# Fitting an antibody Fv to DNA polymerase III subunit chi

Target, DNA polymerase III subunit chi from Alteromonas (possibly one domain of it): MPQVVFHALSSEQQAPQRACELVADAYTKRQRCRILCATQKQAEEVDELLWQFPADRFIPHNMYGEGPASGTPVEICWQPQQIEKCHVIVNLTDELVSNPQQFLFIYDFVPADEDAKQKARLRYKHYQQAGYAMQFESVEN

Starting Fv, heavy (HC) and light (LC) variable domains: VH: QVQLQQSGAELVKPGASVKLSCKASGYTFTNHEMNWVRQRPEQGLEWIGWINPYNGFTQYNEKFKGKATLTTDTSSSTAYMQLSRLTSEDSAVYFCAREAFPNGFDYWGQGTLVTVSA VL: DIVMTQSPATLSVTPGDRVSLSCRASQSLSKLVHWYQQKSHESPRLLIKYASKLESGIPSRFSGSGSGSDFTLSINSVEPEDVGVYYCQNTQRLPYTFGAGTKLELK

A model of the two together, with the target as the first chain:
């Protein structure tokens, strides 16, 4: 049963930046990761961001369809069908992650803006009603 | 100011139904689930269910399926709970409570006393 | 259903005391546990959310801690207005469940 973790974002944080931190931590734990982006353009931006952030780490990664034949620990995707079984999926889309059972962790995000939270609220309640193990990481004040 | 104003006390006969209301103000009604909680004397708090005013979806405690029906009217920012086929076991105070994201009940109504008496 | 077991059932204190209220879950939980205060003839009031986050407007003498199956609400210097019943709540798994409450009273 996967754990579904919703990470709250402060007003100074953006989801792609937080996603980079999460996969960097997962890489330290020897976990294989996918980052699911809403568009190929976003995936290209995340790919470039992961070279720069976290600044004190080097995280081997590639966009789907690129990189070595054996793959890298972190793959960046922008279509659901590009997702394969792995330890961690980081969801940067407004949609539910399909076939959640193939992951140990599903990471999602909650924007700071109250009106923007509605899509995250719908995703959270959907996973909860489906019986997944829910977690929430609040923002430290 | 977030406020949840509940309807007044009800005195009803066994077998009857009652519809309780909870009028919300001070926030965007469709951005938060509305929960309902029963408090019987000396038995503490029992969660009944929630309704999402955005799409009408509900989740019930199995204990209350068939007993409670949750609805909303978004035009009046009001949540409703209908309790059916009442018995003396249903005599209690019933609260509505707004759910914070993702959980926790950050604002509560004042409660509605329902008394079921022959 | 997850059972939330609170202890003690009643706690008699003197103003200024440091007190701790225990809440034990029947299964290991993450941090989706919340604490409420209910004063006589009032609605519950949210004190602590997510095990340890103090709700806005709640005095800083209240704090929460815990993980897994053991959760604690602490009051570092009890005041007379803290009299009431304290409930913990599970929201990690459906159905949401409350503990039976701890009554805090003055000696």
């Amino acid at each position: 049963m996967p754990q579904v973790v919703f990470h709250a974002l402060s007003s100074e944080q953006q989801a792609p930046q937080r996603a980079c931190e999460l996969v960097a931590d997962a890489y330290t734990k020897r976990q294989r990761c996918r980052i699911l982006c809403a568009t190929q353009k976003q995936a290209e931006e995340v790919d470039e961001l992961l070279w720069q952030f976290p600044a004190d780490r080097f995280i081997p990664h590639n966009m789907y369809g690129e990189g070595p034949a054996s793959g890298t620990p972190v793959e960046i995707c922008w279509q659901p069908q590009q997702i394969e079984k792995c330890h961690v999926i980081v969801n940067l889309t407004d949609e539910l992650v399909s076939n959640p059972q193939q992951f140990l962790f599903i990471y999602d995000f909650v924007p700071a803006d109250e009106d923007a939270k509605q899509k995250a609220r719908l995703r959270y309640k959907h996973y909860q009603q489906a019986g997944y193990a829910m977690q929430f990481e609040s923002v430290e004040n | 100011q977030v406020q949840l104003q509940q309807s007044g006390a009800e005195l009803v006969k066994p077998g009857a139904s009652v519809k309780l209301s909870c009028k919300a103000s001070g926030y965007t009604f469709t951005n938060h689930e509305m929960n309902w909680v029963r408090q019987r004397p000396e038995q503490g708090l029992e969660w009944i269910g929630w309704i999402n005013p955005y799409n009408g979806f509900t989740q019930y405690n199995e204990k209350f399926k068939g007993k409670a029906t949750l609805t909303t009217d978004t035009s009046s920012s009001t949540a409703y709970m209908q309790l059916s086929r009442l018995t003396s076991e249903d005599s209690a105070v019933y609260f509505c409570a707004r759910e914070a994201f993702p959980n926790g009940f950050d604002y509560w109504g004042q409660g509605t006393l329902v008394t079921v008496s022959a | 259903d997850i059972v939330m077991t609170q202890s003690p059932a009643t706690l008699s204190v003197t103003p200024g005391d440091r007190v701790s209220l225990s809440c034990r879950a029947s299964q290991s939980l993450s941090k989706l546990v919340h604490w409420y205060q209910q004063k006589s003839h009032e609605s519950p009031r949210l004190l602590i959310k997510y095990a340890s986050k103090l709700e806005s407007g709640i005095p800083s003498r209240f704090s929460g801690s815990g993980s897994g199956s053991d959760f604690t609400l602490s009051i570092n210097s009890v005041e007379p207005e803290d009299v009431g019943v304290y409930y913990c709540q599970n929201t990690q798994r459906l159905p949401y469940t409350f503990g039976a409450g701890t009554k805090l009273e003055l000696k």

The target site combines helical residues, including Arg121, Tyr124, Lys125, Gln128 and Gln129, with strand residues Val110 and Met134 to Glu137 and the loop beginning at Ser138. Binder residues are marked HC or LC, and unmarked residues belong to the target. Numbering is sequential along each chain, not by an antibody scheme.

Every structure and binding effect described here is a computed prediction, not a measurement. Each design is made from and compared with the parent sequence, the best one so far.

## CDR-H3 and the surrounding loops

Design 1. HC Glu33 lies against Arg121 and Lys125, forming a salt bridge with the arginine, and LC Ser30 touches Gln135. What follows from HC Glu33Asp with LC Ser30Asn?

Result: Predicted binding is essentially unchanged, and the parent stays. The shorter acid pairs with Lys125 instead, while LC Asn30 hydrogen-bonds to the Met134 backbone. Trading one basic partner for another may be a roughly even exchange.

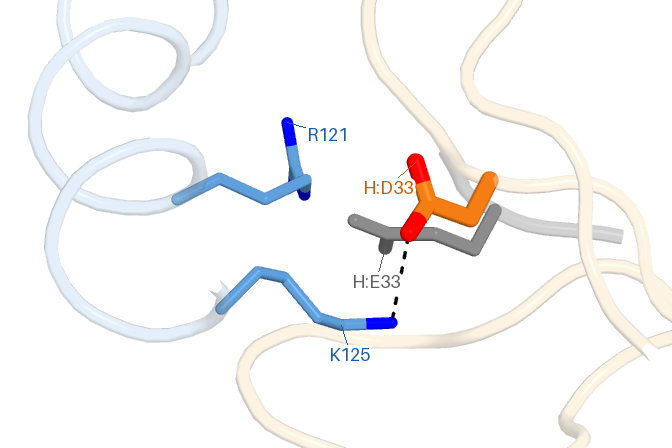
HC Glu33Asp near Arg121 and Lys125, with the old side chain gray, the new one orange and target residues blue. Dashes in these pictures mark polar contacts in a single prediction; a bond that most other predictions lack is treated as absent in the text.

Design 2. HC Asn103 rests on Tyr124 and hydrogen-bonds to it. What does HC Asn103Asp do?

Result: The change is predicted to be deleterious and is dropped. The aspartate finds no lasting partner, and nearby HC Phe101 loses Ala120 and Phe136. An unpaired charge is probably costly beside this aromatic surface.

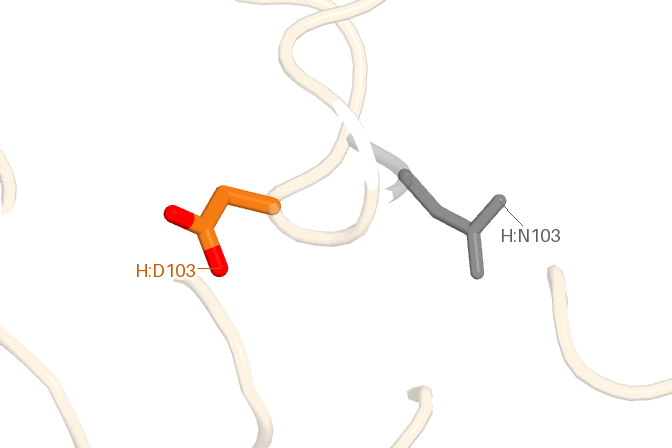
HC Asn103Asp, with the old binder overlaid on the new pose and no target residue near enough to draw.

Design 3. How does HC Asn103Ile, a nonpolar replacement for the same Tyr124 contact, compare?

Result: Predicted binding is improved, and this becomes the parent sequence. The isoleucine leaves Tyr124 and takes over from HC Phe101 against Phe136. Hydrogen bonds also appear elsewhere, to Arg121, Gln128 and Ser138, so the benefit may combine hydrophobic packing with a wider resettling.

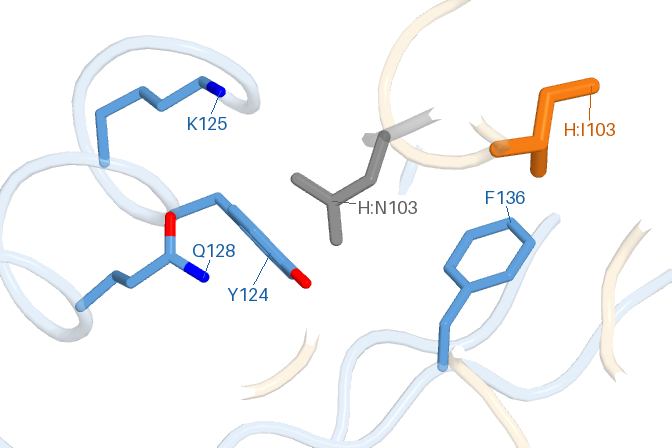
HC Asn103Ile with Tyr124, Lys125, Gln128 and Phe136.

Design 4. HC Phe101 sits among Val110, Arg121 and Tyr124, LC Tyr50 covers Phe136, and LC Leu94 meets Gln128 and Gln129. What happens with HC Phe101Met, LC Tyr50Gly and LC Leu94Glu?

Result: By the model, this design is far less likely to bind, and it is discarded. The methionine keeps the old neighbours and adds Phe136, but the glycine has no stable contact and the glutamate only grazes the helix. Lost LC packing is a plausible cause, though the changes cannot be separated.

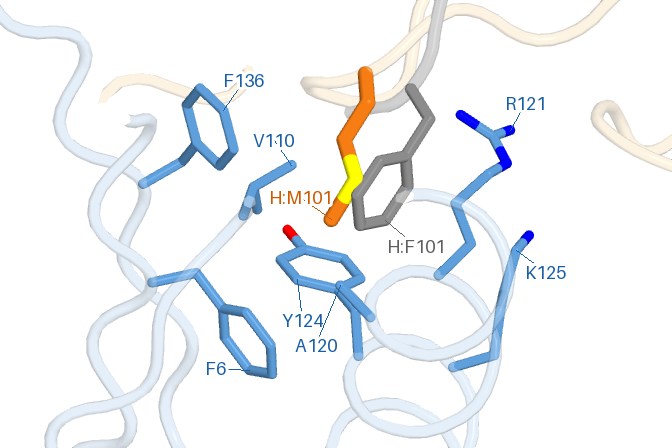
HC Phe101Met among Val110, Arg121, Tyr124 and Phe136.

## CDR-H2 and the edges of the site

Design 5. HC Asn52 hydrogen-bonds to Arg121. What is the effect of lengthening it with HC Asn52Gln?

Result: Predicted binding is reduced, so the parent stands. The glutamine leans on Lys125 instead, and the HC Thr30 backbone also loses Arg121. New contacts with Leu122 and Gln129 apparently fail to compensate in this setting.

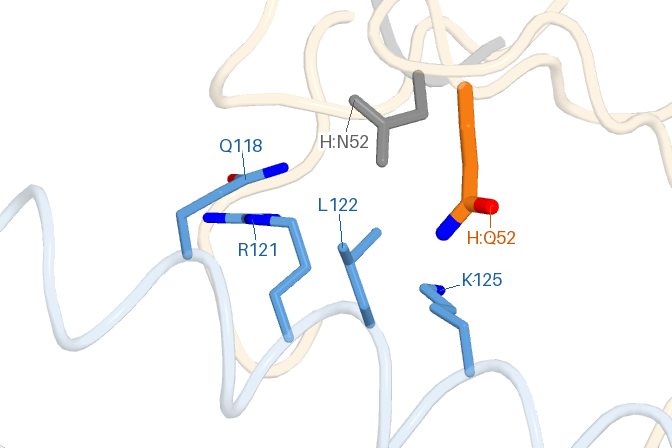
HC Asn52Gln beside Gln118, Arg121, Leu122 and Lys125.

Design 6. HC Trp50 lies across Lys125 and Gln129, and HC Phe101 contacts Val110, Arg121 and Tyr124. How does HC Trp50Val with HC Phe101Tyr fare?

Result: The pair is predicted to be strongly deleterious and is rejected. The model cannot place the binder reliably, so new contacts cannot be read. Removing the broad indole and adding a hydroxyl in nonpolar surroundings could each contribute.

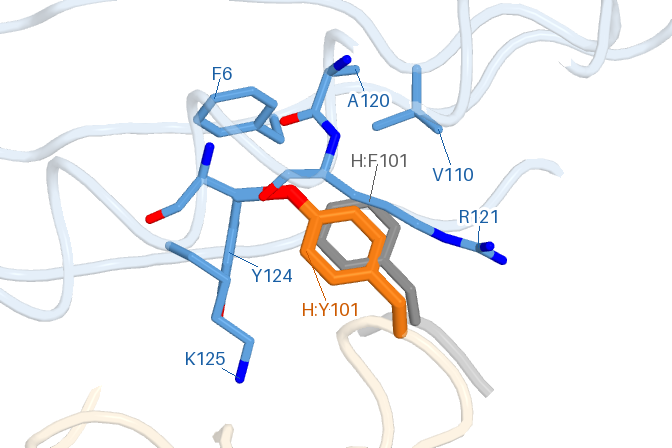
HC Phe101Tyr with Val110, Ala120, Arg121 and Tyr124.

Design 7. LC Ser30 now touches Gln135 and hydrogen-bonds to the Met134 backbone. What does LC Ser30Asn do alone?

Result: It is predicted to be neutral and is not kept. The asparagine preserves both contacts and adds a hydrogen bond to Gln3, while LC Gln92 loses its packing on Met134. At the rim, where water competes, an extra hydrogen bond may be worth little.

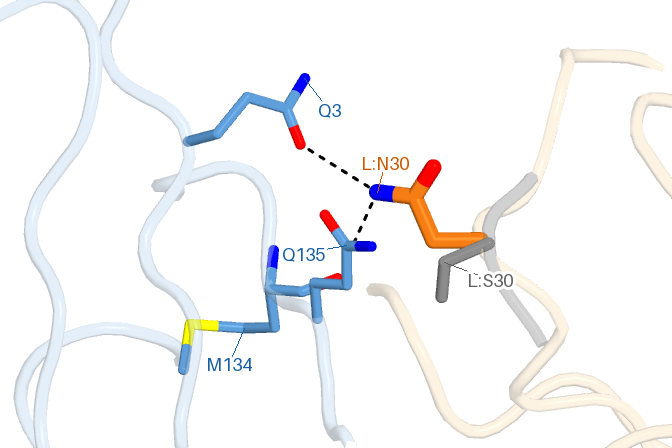
LC Ser30Asn near Gln3, Met134 and Gln135.

Design 8. HC Asn52 bonds to Arg121, while HC Phe57 has no regular partner on the target. What comes of HC Asn52Gln with HC Phe57Asn?

Result: This design is more likely to bind, by the model, and both changes enter the parent sequence. HC Gln52 again rests on Lys125, and HC Asn57 hydrogen-bonds to Gln129. Only HC Phe57Asn separates this from design 5, so it earns the credit in this background, probably by replacing an idle ring with an amide that complements Gln129.

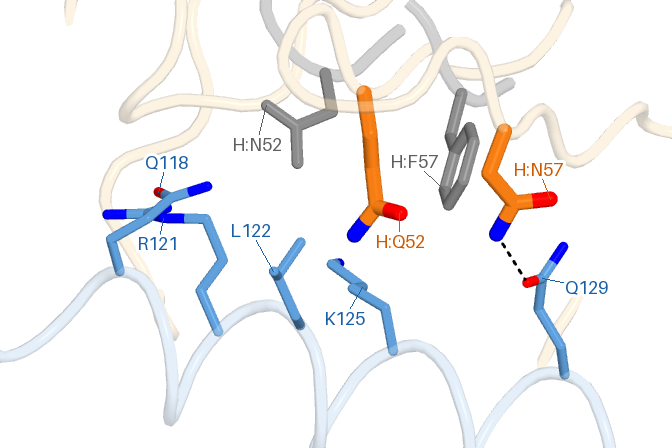
HC Asn52Gln and HC Phe57Asn with Arg121, Leu122, Lys125 and Gln129.

## The aromatic patch and the light-chain rim

Design 9. HC Phe101 nestles among Val110, Ala120, Arg121 and Tyr124, and LC Lys31 brushes Asn141. What is the outcome of HC Phe101Tyr with LC Lys31Arg?

Result: Predicted binding is reduced, and neither change is retained. The tyrosine keeps Val110 but trades its other neighbours for Lys117, and the arginine finds no firm contact. The hydroxyl may displace the ring, although the LC change could share the blame.

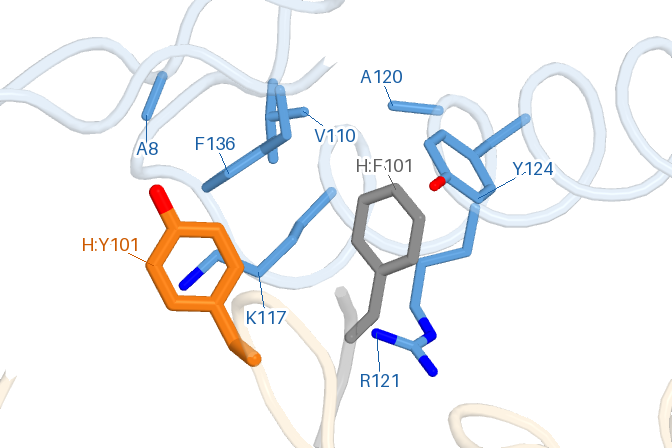
HC Phe101Tyr with Val110, Lys117, Ala120, Arg121 and Tyr124.

Design 10. HC His32 touches Arg121, LC Lys53 skims Ser138, Val139 and Asn141, and LC Leu94 lies on Gln128. What do HC His32Arg, LC Lys53Ile and LC Leu94Tyr do together?

Result: The model makes this design less likely to bind, and the parent remains. HC Arg32 forms a salt bridge with Glu114 but sits close to the like-charged Arg121. LC Tyr94 hydrogen-bonds to Gln128, and LC Ile53 scarcely reaches Ser138. Repulsion, or the packing lost between HC Phe101 and Tyr124, may outweigh the gains.

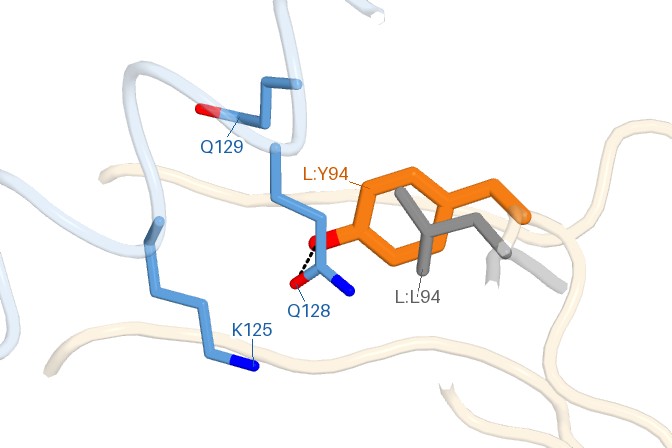
LC Leu94Tyr beside Lys125, Gln128 and Gln129.

Design 11. HC Pro102 sits against Phe136. How does HC Pro102Ile affect binding?

Result: Predicted binding is about the same, and the proline stays. The isoleucine touches both Tyr124 and Phe136, and HC Phe101 regains Phe136. The added packing may merely offset the loss of proline's rigidity.

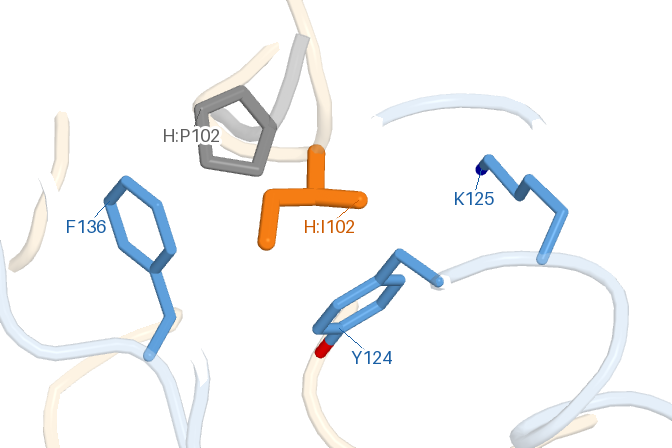
HC Pro102Ile with Tyr124, Lys125 and Phe136.

Design 12. With HC Pro102 on Phe136 and LC Lys53 lightly touching the Ser138 loop, what follows from HC Pro102Gly and LC Lys53Ser?

Result: These changes are predicted to be deleterious and are set aside. The glycine makes only glancing contact with Tyr124, as the serine does with Ser138. Glycine offers neither rigidity nor a nonpolar side chain, a likely cost, though it is not tested alone.

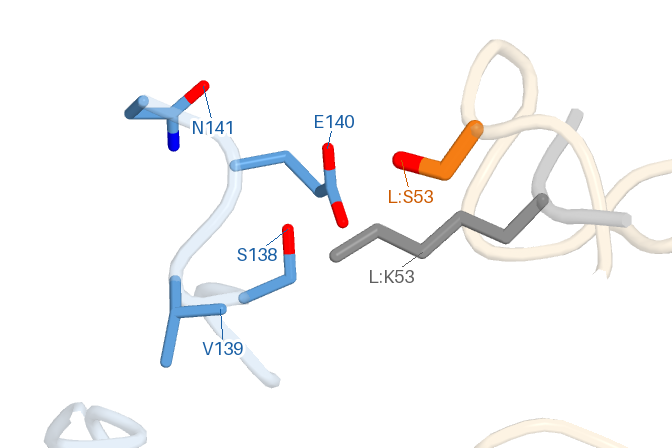
LC Lys53Ser by Ser138, Val139, Glu140 and Asn141.

Design 13. LC Tyr50 covers Phe136 and Ser138 and hydrogen-bonds to the Phe136 backbone. What does LC Tyr50Phe do?

Result: The swap is predicted to be neutral, leaving the parent in place. The hydrogen bond goes while the packing survives, suggesting that the ring matters more than its hydroxyl.

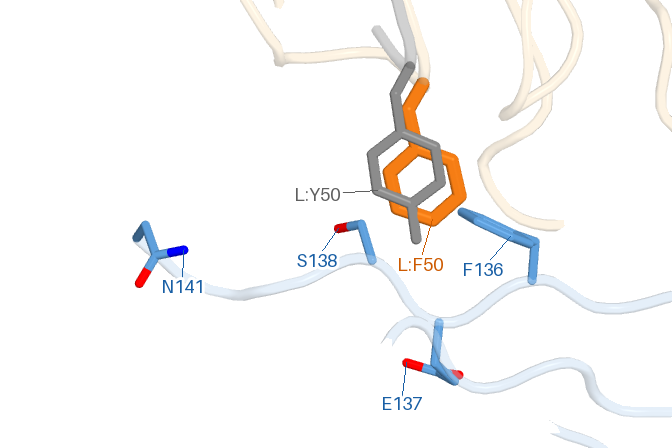
LC Tyr50Phe with Phe136, Glu137, Ser138 and Asn141.

Design 14. HC Ala100 grazes Arg121, HC Ile103 contacts Phe136, and LC Ser30 currently has no settled partner. What happens with HC Ala100Asn, HC Ile103Asn and LC Ser30Asn?

Result: Predicted binding is improved, and all three pass into the parent sequence, undoing the change from design 3. Neither HC asparagine holds a target contact, and LC Asn30 only skims Gln135 to Glu137. Elsewhere, HC Phe101 recovers Phe136, and the backbones of HC Thr30 and LC Thr91 bond again to Arg121 and Gln128, respectively. The new side chains' contacts do not explain the gain, which may come from loop positioning.

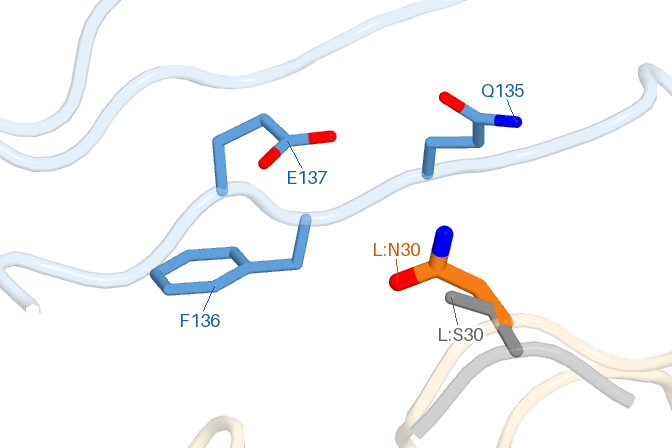
LC Ser30Asn alongside Gln135, Phe136 and Glu137.

## The heavy chain along the helix

Design 15. HC Asn55 lightly touches Leu122, HC Glu99 forms a salt bridge with Lys125, and LC Lys53 hydrogen-bonds to Ser138. How do HC Asn55Arg, HC Glu99Leu and LC Lys53Glu fare?

Result: Predicted binding is sharply reduced, and the design is abandoned. The binder adopts another pose, with HC Arg55 at Gln3, Leu104 and Phe105, HC Leu99 on Phe136, and LC Glu53 paired with Arg121. Together, the charge changes probably spoil the match that favors the original orientation.

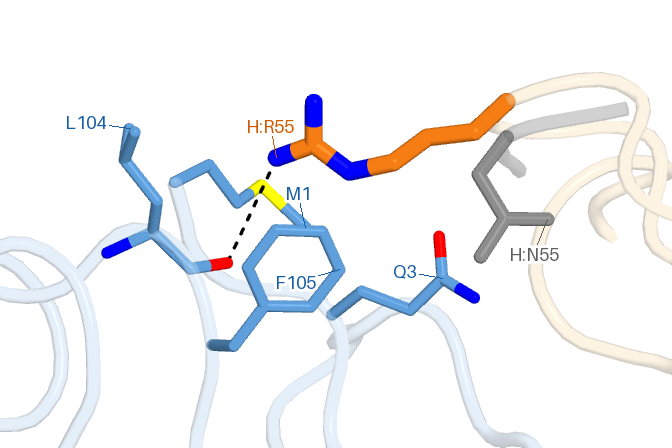
HC Asn55Arg near Met1, Gln3, Leu104 and Phe105, with the old binder overlaid on the new pose.

Design 16. HC Thr58 hydrogen-bonds to Gln129 through its backbone. What is the effect of HC Thr58Asp?

Result: Predicted binding is effectively unchanged, and the threonine is kept. Aspartate makes the same bond, as expected for a contact that does not use the side chain.

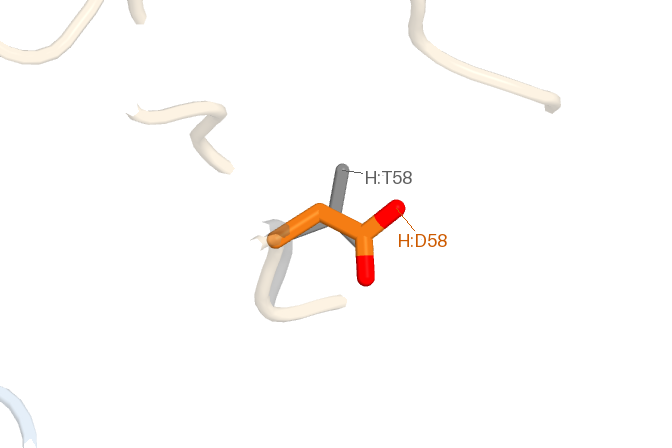
HC Thr58Asp, with no target residue near enough to draw.

Design 17. HC Tyr54 rests on Leu122, HC Asn57 bonds to Gln129, and HC Phe101 meets Arg121, Tyr124 and Phe136. What comes of HC Tyr54Met, HC Asn57Thr and HC Phe101Tyr?

Result: By the model, this design is much less likely to bind, so the parent holds. HC Tyr101 keeps those neighbours, but the methionine and threonine hardly reach theirs, and LC Leu94 loses Gln129. A looser CDR-H2 grip is a plausible cause, though a cost from the hydroxyl cannot be excluded.

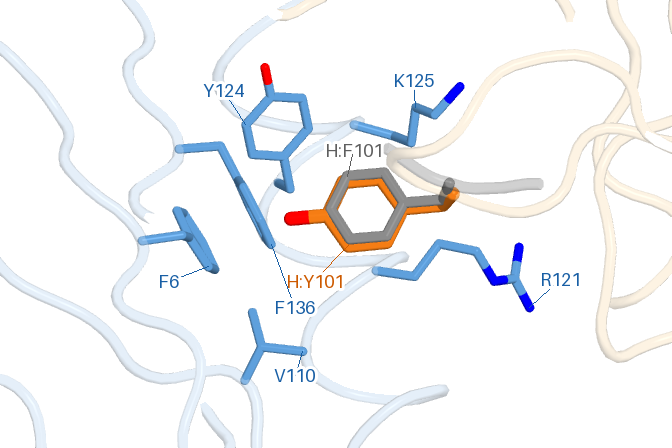
HC Phe101Tyr among Val110, Arg121, Tyr124 and Phe136.

## What the target wants

The best sequence overall is that of design 14: VH: QVQLQQSGAELVKPGASVKLSCKASGYTFTNHEMNWVRQRPEQGLEWIGWIQPYNGNTQYNEKFKGKATLTTDTSSSTAYMQLSRLTSEDSAVYFCARENFPNGFDYWGQGTLVTVSA VL: DIVMTQSPATLSVTPGDRVSLSCRASQSLNKLVHWYQQKSHESPRLLIKYASKLESGIPSRFSGSGSGSDFTLSINSVEPEDVGVYYCQNTQRLPYTFGAGTKLELK

It differs from the start by HC Asn52Gln, HC Phe57Asn, HC Ala100Asn and LC Ser30Asn. Its predicted binding is greatly improved, and its interface is modelled with confidence.

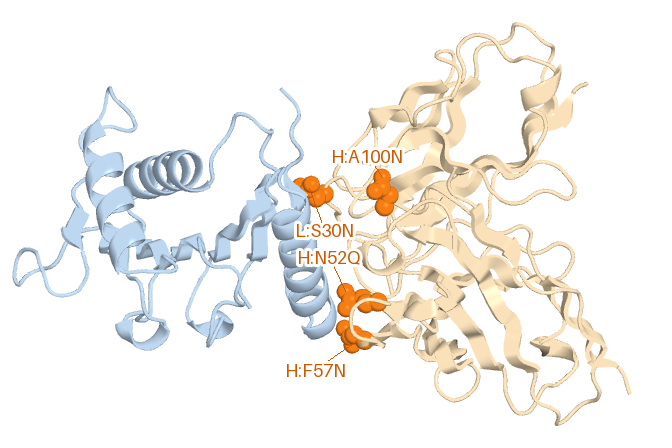
The final complex, with the target pale blue, the binder pale orange and side chains that differ from the start as orange spheres.

The predictions favor nonpolar cover for Tyr124 and Phe136: phenylalanine at HC 101, proline or isoleucine at HC 102, and an aromatic ring at LC 50. Every design replacing HC Phe101 has reduced predicted binding, although each also carries other changes.

Along the helix, they favor acids at HC 33 and HC 99 facing Arg121 and Lys125, with HC Trp50 across Lys125 and Gln129 and HC Tyr54 on Leu122. Gln129 suits amide partners, HC Asn57 and HC Gln59, while Gln128 bonds to the CDR-L3 backbone and packs against LC Leu94. LC 30 and HC 58 tolerate the small polar replacements tried.

The predictions argue against aspartate at HC 103 and against HC Asn52Gln without its partner change. More tentatively, since the changes come in groups, they disfavor positive charge beside Arg121, loss of the acid facing Lys125, and shrinking HC Trp50, HC Pro102 or LC Tyr50.